Interviewer: The target is UPF0275 protein PM0493 from Pasteurella multocida.

Target sequence: MKLVFSHVYDKSGNYIFPYCSPEESTIDYDSEEYVSRYITFHPNDVLEELYDESITNRFIGVDEIEALIDYENVKIGHWLYEEGCELEDYDPEETTYVVISRKELIYLLEKWDEFLAKPIIDPHYQEIIDTKEAYL

Starting binder: RRIRDFNFHLPNSDARRRNRLVRIVEQILRYLERTGLSDIDHDLVIIVNGQEYEVIIRYDPDYDEYDVEVYEE

Backbone model:
Amino acid sequence: MKLVFSHVYDKSGNYIFPYCSPEESTIDYDSEEYVSRYITFHPNDVLEELYDESITNRFIGVDEIEALIDYENVKIGHWLYEEGCELEDYDPEETTYVVISRKELIYLLEKWDEFLAKPIIDPHYQEIIDTKEAYL
Amino acid sequence: RRIRDFNFHLPNSDARRRNRLVRIVEQILRYLERTGLSDIDHDLVIIVNGQEYEVIIRYDPDYDEYDVEVYEE
Repeated sequence: MKLVFSHVYDKSGNYIFPYCSPEESTIDYDSEEYVSRYITFHPNDVLEELYDESITNRFIGVDEIEALIDYENVKIGHWLYEEGCELEDYDPEETTYVVISRKELIYLLEKWDEFLAKPIIDPHYQEIIDTKEAYL
Repeated sequence: RRIRDFNFHLPNSDARRRNRLVRIVEQILRYLERTGLSDIDHDLVIIVNGQEYEVIIRYDPDYDEYDVEVYEE
């Protein structure tokens, strides 16, 4: 999938925030939407958990959008539940998510950190990140 | 918090482009809420697929709602 990293400014030129958005894709737009929202709003220090291969089932996001490590994958969405969880009111029809590989998500978060670390010289500067680059 | 009115001022836009802009503006509003900046008006500049847009966000405290207007630059 392809995502766009950018900055938001007001009309006066004041910086507001960085955000991640889908690059225009018709086939996998829902995955791009959920993943880009996670990149924008992800908690601090999630890379430490993603790097730890002993962590096979753990939430790494519960605020604006949920994210759950599931072995070599990450589920990103809503109403997620952990493996072996016994929920009284679990409703599989309420669960909605997309799946990204753990390796691709690590790559995206590393690129996001690099993007945020760059000095902003051009307020219109954007980066397009292709998750397939994680395998190169 | 709800968007009451969402108005597009875009020449030759299609429904897909308008829907994408709605989703981006919704992400912006969630960010403003998270950072405590949602109770004031904003006049933002965003770039989507190489095109610059102006996003005007007005907060109506009487109804606790947003009004949004989007212009192509």

Designer: All structures and binding changes here are predicted rather than measured.

Interviewer: Binder residue N19, in the first helix, has no stable target contact. Does N19R leave binding unchanged?

Designer: Yes, predicted binding is about the same. Arginine finds no steady partner either, so the starting design remains the baseline.

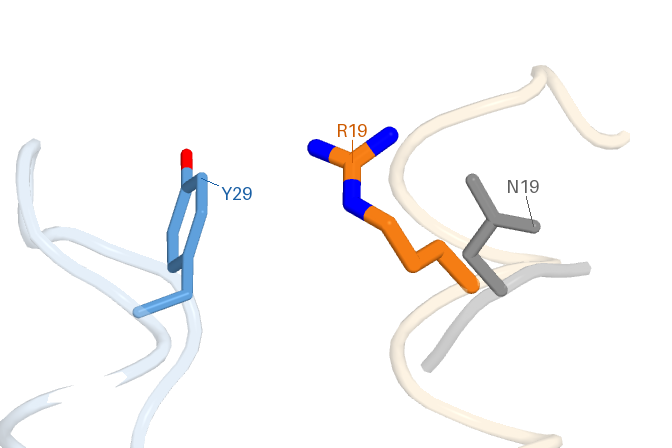
N19R beside target Y29, with the old side chain gray, the new one orange and target residues blue. Each close-up shows one of several predicted models, with close polar atoms joined by dashes; a bond that most other predictions lack is treated as absent in the text.

Interviewer: In that helix, R16 rests against target T26. R16H would impair recognition. True?

Designer: Not true; modelled recognition holds steady. Histidine only grazes target E24, while binder R34 gains a salt bridge to target D63, perhaps compensating. The mutation is not kept.

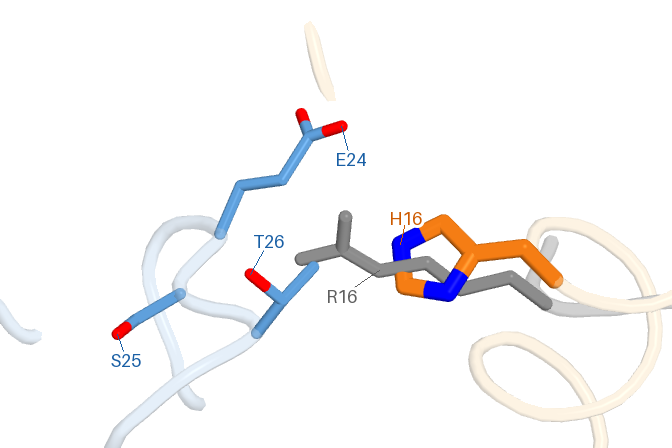
R16H with target E24, S25 and T26.

Interviewer: Helix residue I24 touches target Y19, and loop residue N49 hydrogen-bonds to target E24. Is the binder improved by I24M with N49M?

Designer: It appears not; predicted binding worsens. No reliable bound structure emerges, so contacts cannot explain why. Both are dropped.

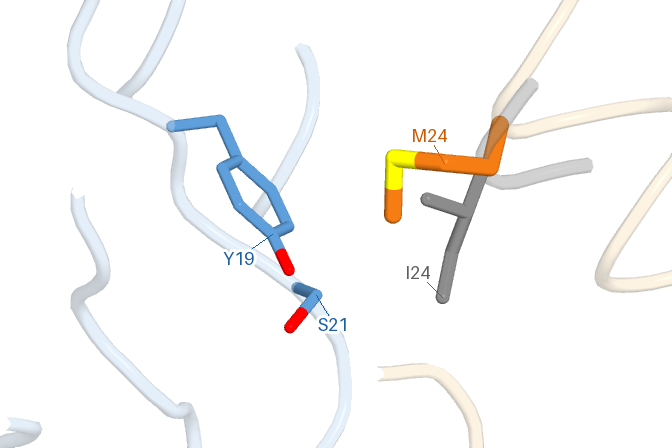
I24M with target Y19 and S21.

Interviewer: On the binder's strands, V45 pairs backbones with target Y9 and touches target K11, which salt-bridges to binder E54. Do V45F and E54W leave binding unchanged?

Designer: No, computed binding falls, and the baseline stands. The binder's placement is uncertain, so aromatic crowding and the lost charge are only possible causes.

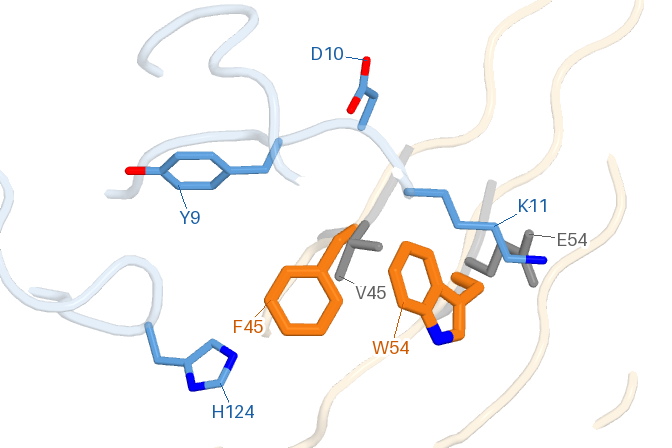
V45F and E54W with target Y9, D10, K11 and H124.

Interviewer: Along the helix, I28 touches target F17, Y31 touches target F17 and F41, and R34 hydrogen-bonds to that F41's backbone. Would I28L, Y31W and R34S impair recognition?

Designer: No, predicted recognition stays level. Leucine adds target Y19, tryptophan keeps both phenylalanines, and serine meets target E64 instead of F41. Gains and losses may cancel; none is retained.

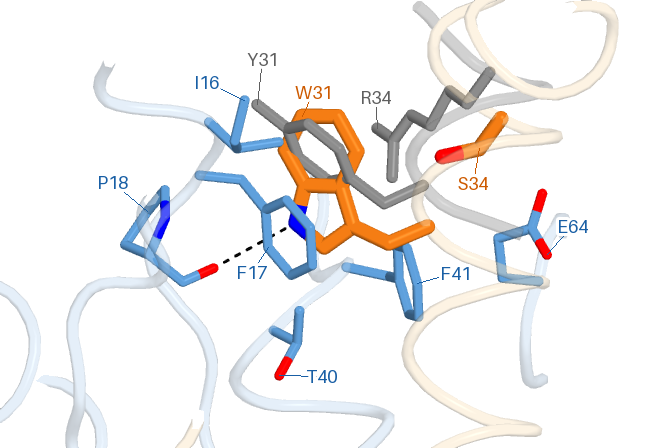
Y31W and R34S with target F17, F41 and E64.

Interviewer: Helix residues I28 and R30 lie against target F17 and F41, respectively. Do I28V and R30E improve the binder?

Designer: It appears so; predicted binding rises, making this the baseline. Both contacts persist, E30 salt-bridges to target R37, and binder R16, R20 and Q27 gain hydrogen bonds. Placing an acid near the target's arginine plausibly helps, though neither mutation is isolated.

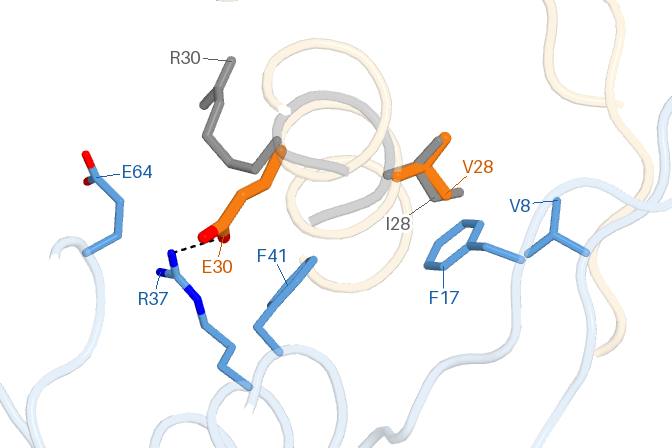
R30E and I28V with target V8, F17, R37 and F41.

Interviewer: Binder I24 now sits against target Y19 and S21. Does I24L leave binding unchanged?

Designer: No, modelled binding drops, so isoleucine stays. Leucine keeps only Y19, and binder R20 loses its hydrogen bonds to target S21 and P22. These side chains are equal in size, suggesting that branching matters.

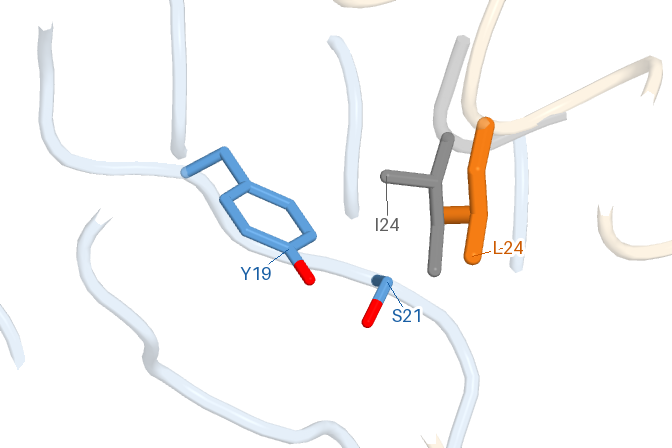
I24L with target Y19 and S21.

Interviewer: Helix residues R17 and E30 salt-bridge to target E24 and R37, respectively; strand residue V48 grazes target E24 and Q126. R17E, E30H and V48I would impair recognition. True?

Designer: True, as predicted here, so all are discarded. E17 and I48 lack steady partners, while H30 touches target F41 and hydrogen-bonds to target E64. Losing both salt bridges is a likely cost.

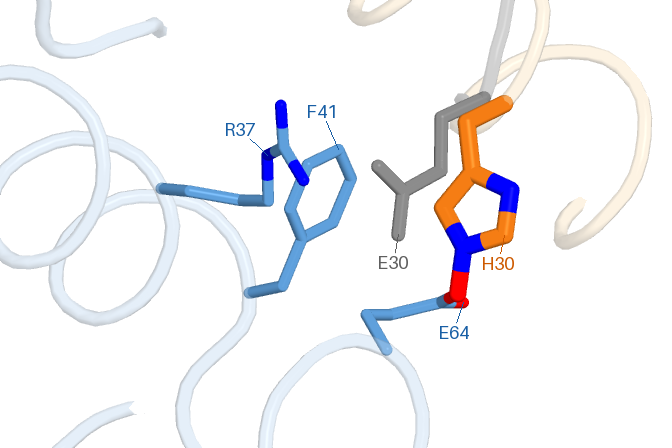
E30H with target R37, F41 and E64.

Interviewer: Helix residue R34 touches target F41, and the binder's terminal E73 salt-bridges to target K11. Are R34L and E73R an improvement?

Designer: Apparently not; computed binding weakens, and neither stays. Leucine contacts target F41 and E64, but R73 has no stable partner. Reversing the charge near lysine may be responsible.

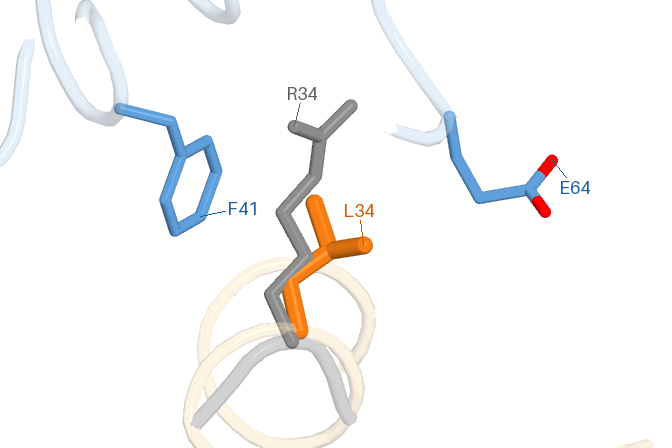
R34L with target F41 and E64, the old binder overlaid on the new pose.

Interviewer: Binder R20 hydrogen-bonds to target S21 and P22, Q27 to target C20 and T40, and E30 pairs with target R37. Do R20A, Q27H and E30W leave binding unchanged?

Designer: No, predicted binding declines, and the baseline holds. Alanine touches target E24, histidine keeps the C20 bond, and tryptophan spreads over target R37, F41, E64 and I65. That packing seemingly cannot repay the lost polar interactions.

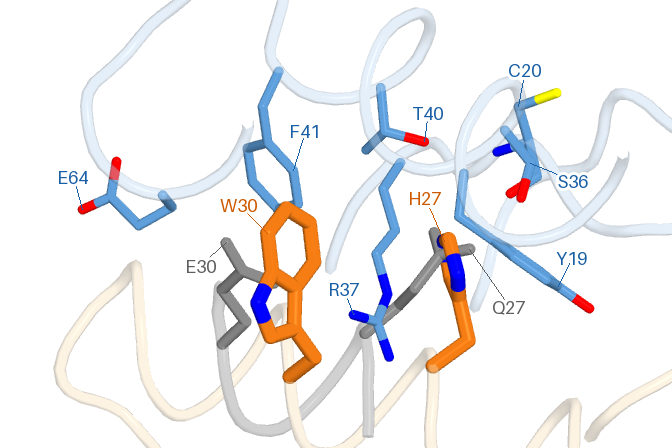
Q27H and E30W with target C20, R37, F41 and E64.

Interviewer: Binder R16 now hydrogen-bonds to the backbone of target E24 and T26. Would R16Y impair recognition?

Designer: Yes, modelled recognition suffers, so arginine remains. Tyrosine bonds to target S25's backbone instead, while binder R20 and Y31 lose hydrogen bonds. The ring may shift how this helix sits.

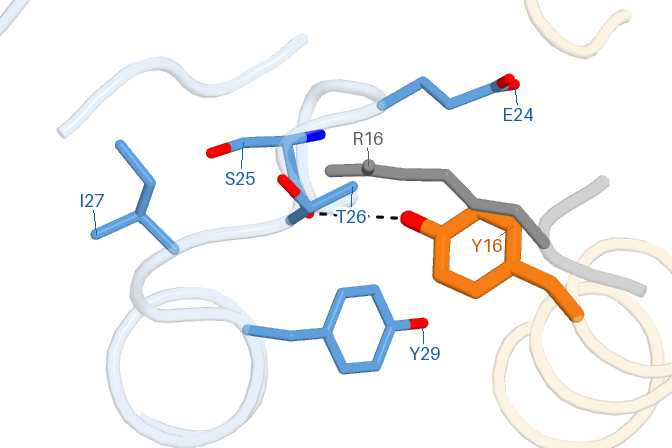
R16Y with target E24, S25 and T26.

Interviewer: Binder R16 holds that target loop, R34 touches target F41, and V45 pairs with target Y9. Is the design improved by R16Q, R34Q and V45L?

Designer: It seems not; expected binding worsens, and none carries forward. L45 preserves the backbone pairing and Q34 adds target E64, but Q16 lets go of the loop, a possible cause.

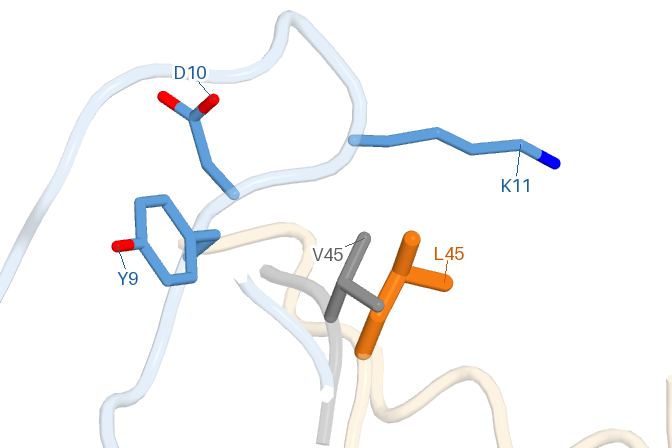
V45L with target Y9, D10 and K11.

Interviewer: Binder Y31 hydrogen-bonds to target I16's backbone, N49 now only skims target E24 and Q126, and E54 touches target K11. Do Y31H, N49H and E54Q leave binding unchanged?

Designer: No, predicted binding decreases, so all are dropped. H31 touches target F17 and F41 but loses I16, and Q54 hardly reaches K11. Together with lost hydrogen bonds along the helix, this may outweigh H49's new bond to target E23.

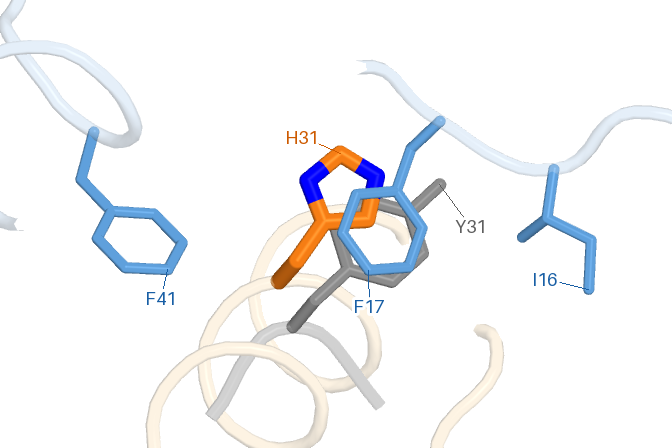
Y31H with target I16, F17 and F41.

Interviewer: Helix residue R20 hydrogen-bonds to target S21 and the backbone of target P22. R20I would impair recognition. True?

Designer: Not true; predicted recognition improves greatly, and R20I joins the baseline. Isoleucine nestles against P22, while binder R23 gains a salt bridge to target E33. A compact hydrophobic group probably suits proline's ring and avoids the cost of stripping water from a charge.

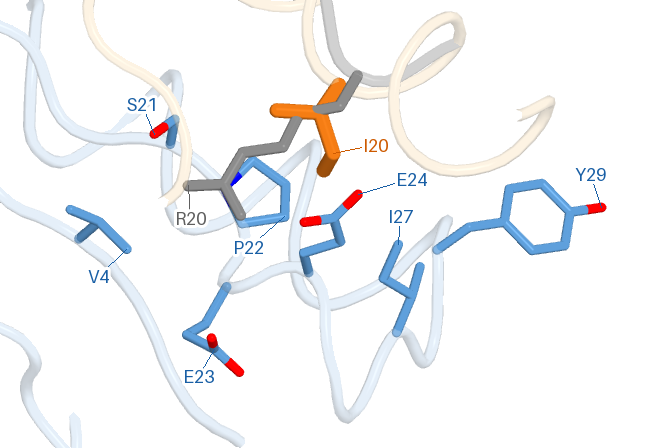
R20I with target S21, P22, E24 and Y29.

Interviewer: Binder Y31 bonds to target I16's backbone and lies against target F17 and F41. Does Y31M improve the binder?

Designer: It appears not; computed binding worsens, leaving the baseline unchanged. Methionine keeps both phenylalanines but loses I16, probably because it lacks tyrosine's reach and hydroxyl.

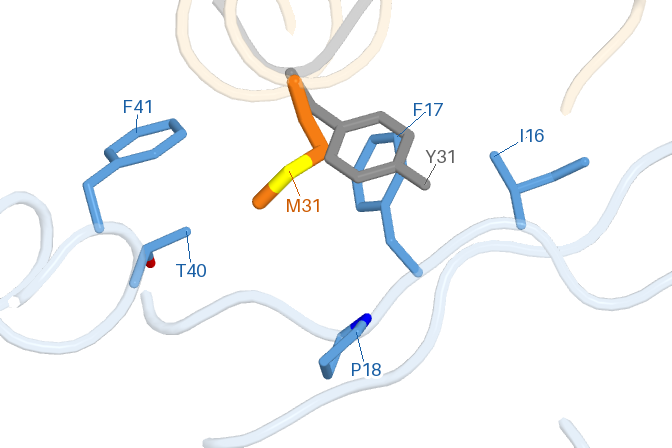
Y31M with target I16, F17 and F41.

Interviewer: Helix residue R23 salt-bridges to target E33, Q27 hydrogen-bonds to target C20 and T40, and Y31 to target I16. Do R23L, Q27M and Y31M leave binding unchanged?

Designer: No, predicted binding goes up, and all three enter the baseline. L23 contacts target P22, E33 and R37; M27 contacts target Y19, R37, T40 and F41; M31 keeps the phenylalanines. Binder E26 replaces E30 as R37's salt-bridge partner. Since Y31M alone is unfavorable, hydrophobic packing at 23, 27 or both likely drives the gain.

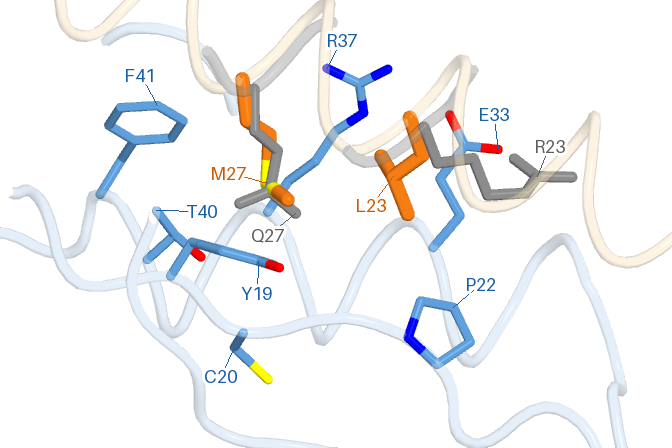
Q27M and R23L with target Y19, P22, E33, R37 and F41.

Interviewer: Binder R16 now just brushes the target loop, M27 lies between target Y19 and F41, and strand residue I46 touches target V8. Would R16L, M27F and I46F impair recognition?

Designer: No, modelled recognition is similar, and the baseline stays. L16 meets target E24 and Y29, F27 exchanges target Y19 for F17 and S36, and F46 keeps V8. The alternative packing seems comparable.

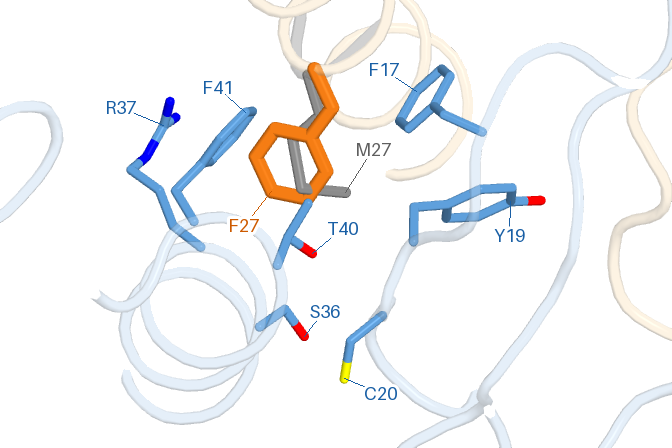
M27F with target F17, Y19, S36, R37 and F41.

Interviewer: Binder E30 touches target F41 and sits near the like charge of target E64. Is E30R an improvement?

Designer: Apparently not; predicted binding hardly moves, so glutamate stays. Arginine salt-bridges to E64, but binder E54 loses its bridge to target K11. With binder E26 serving target R37, the charge at 30 may matter less.

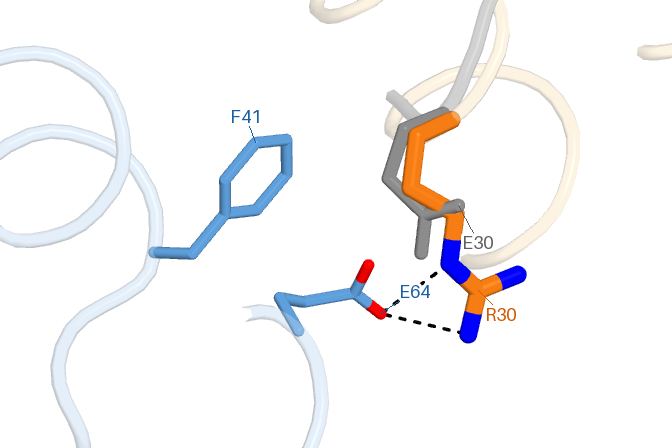
E30R with target F41 and E64.

Interviewer: Binder L23 contacts target P22, E33 and R37, and I24 contacts target Y19 and S21. Do L23Y and I24Y leave binding unchanged?

Designer: No, computed binding falls sharply, and both are rejected. Y23 keeps only R37, while Y24 loses Y19 and hydrogen-bonds to target S25. One or both rings are probably too bulky for the helix to sit as before.

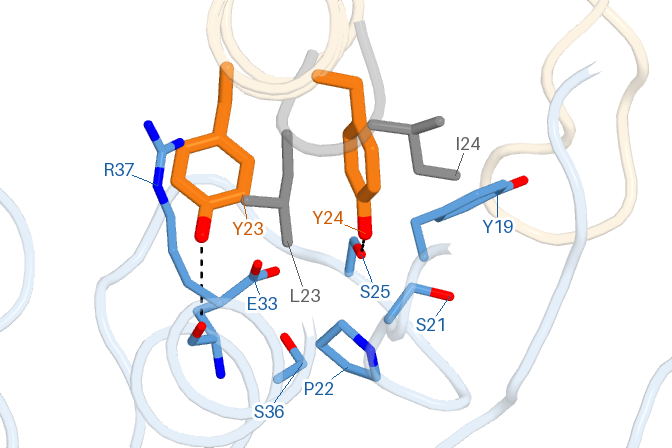
I24Y and L23Y with target Y19, S21, P22, S25 and R37.

Interviewer: Which design comes out best overall?

Designer: The one carrying R20I, R23L, Q27M, I28V, R30E and Y31M, predicted to bind far better than the start, with a confidently modelled interface.

Final binder: RRIRDFNFHLPNSDARRRNILVLIVEMVLEMLERTGLSDIDHDLVIIVNGQEYEVIIRYDPDYDEYDVEVYEE

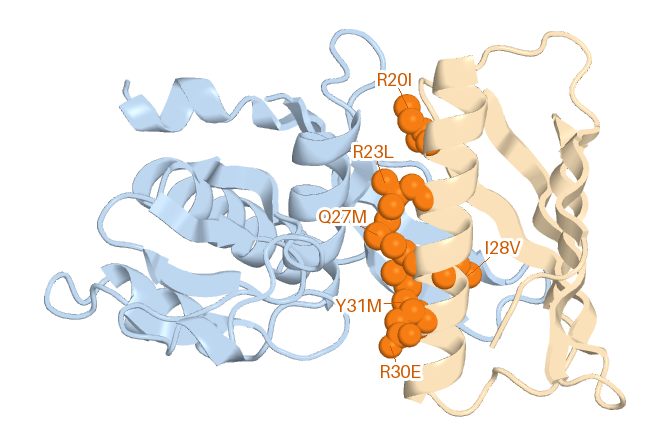
The final complex, with the target pale blue, the binder pale orange and side chains that differ from the start as orange spheres.

Interviewer: What does this target want from a binder?

Designer: The predictions favor a hydrophobic helix face beside a paired strand. On the helix, isoleucine has the clearest support at 20, near target P22 and E24, and at 24, against target Y19 and S21. Binder L23 and M27 are favored in combination, reaching from target P22 to F41. Binder position 31 covers target F17 and F41; methionine serves there, although tyrosine does better in the direct comparison.

On the strand, binder D43 and V45 pair backbones with target K11 and Y9, while nonpolar L44 and I46 cover target V8, and I47 meets target H124 and Q126. Around the edges, the favored design matches charges: binder R17 with target E24, E26 with target R37, and E54 with target K11.

The predictions discourage leucine at 24, tyrosine at 16, and especially tyrosines at 23 and 24 together. They also disfavor combinations that put bulky aromatics at 45 and 54 or reverse the charges facing target E24 and K11.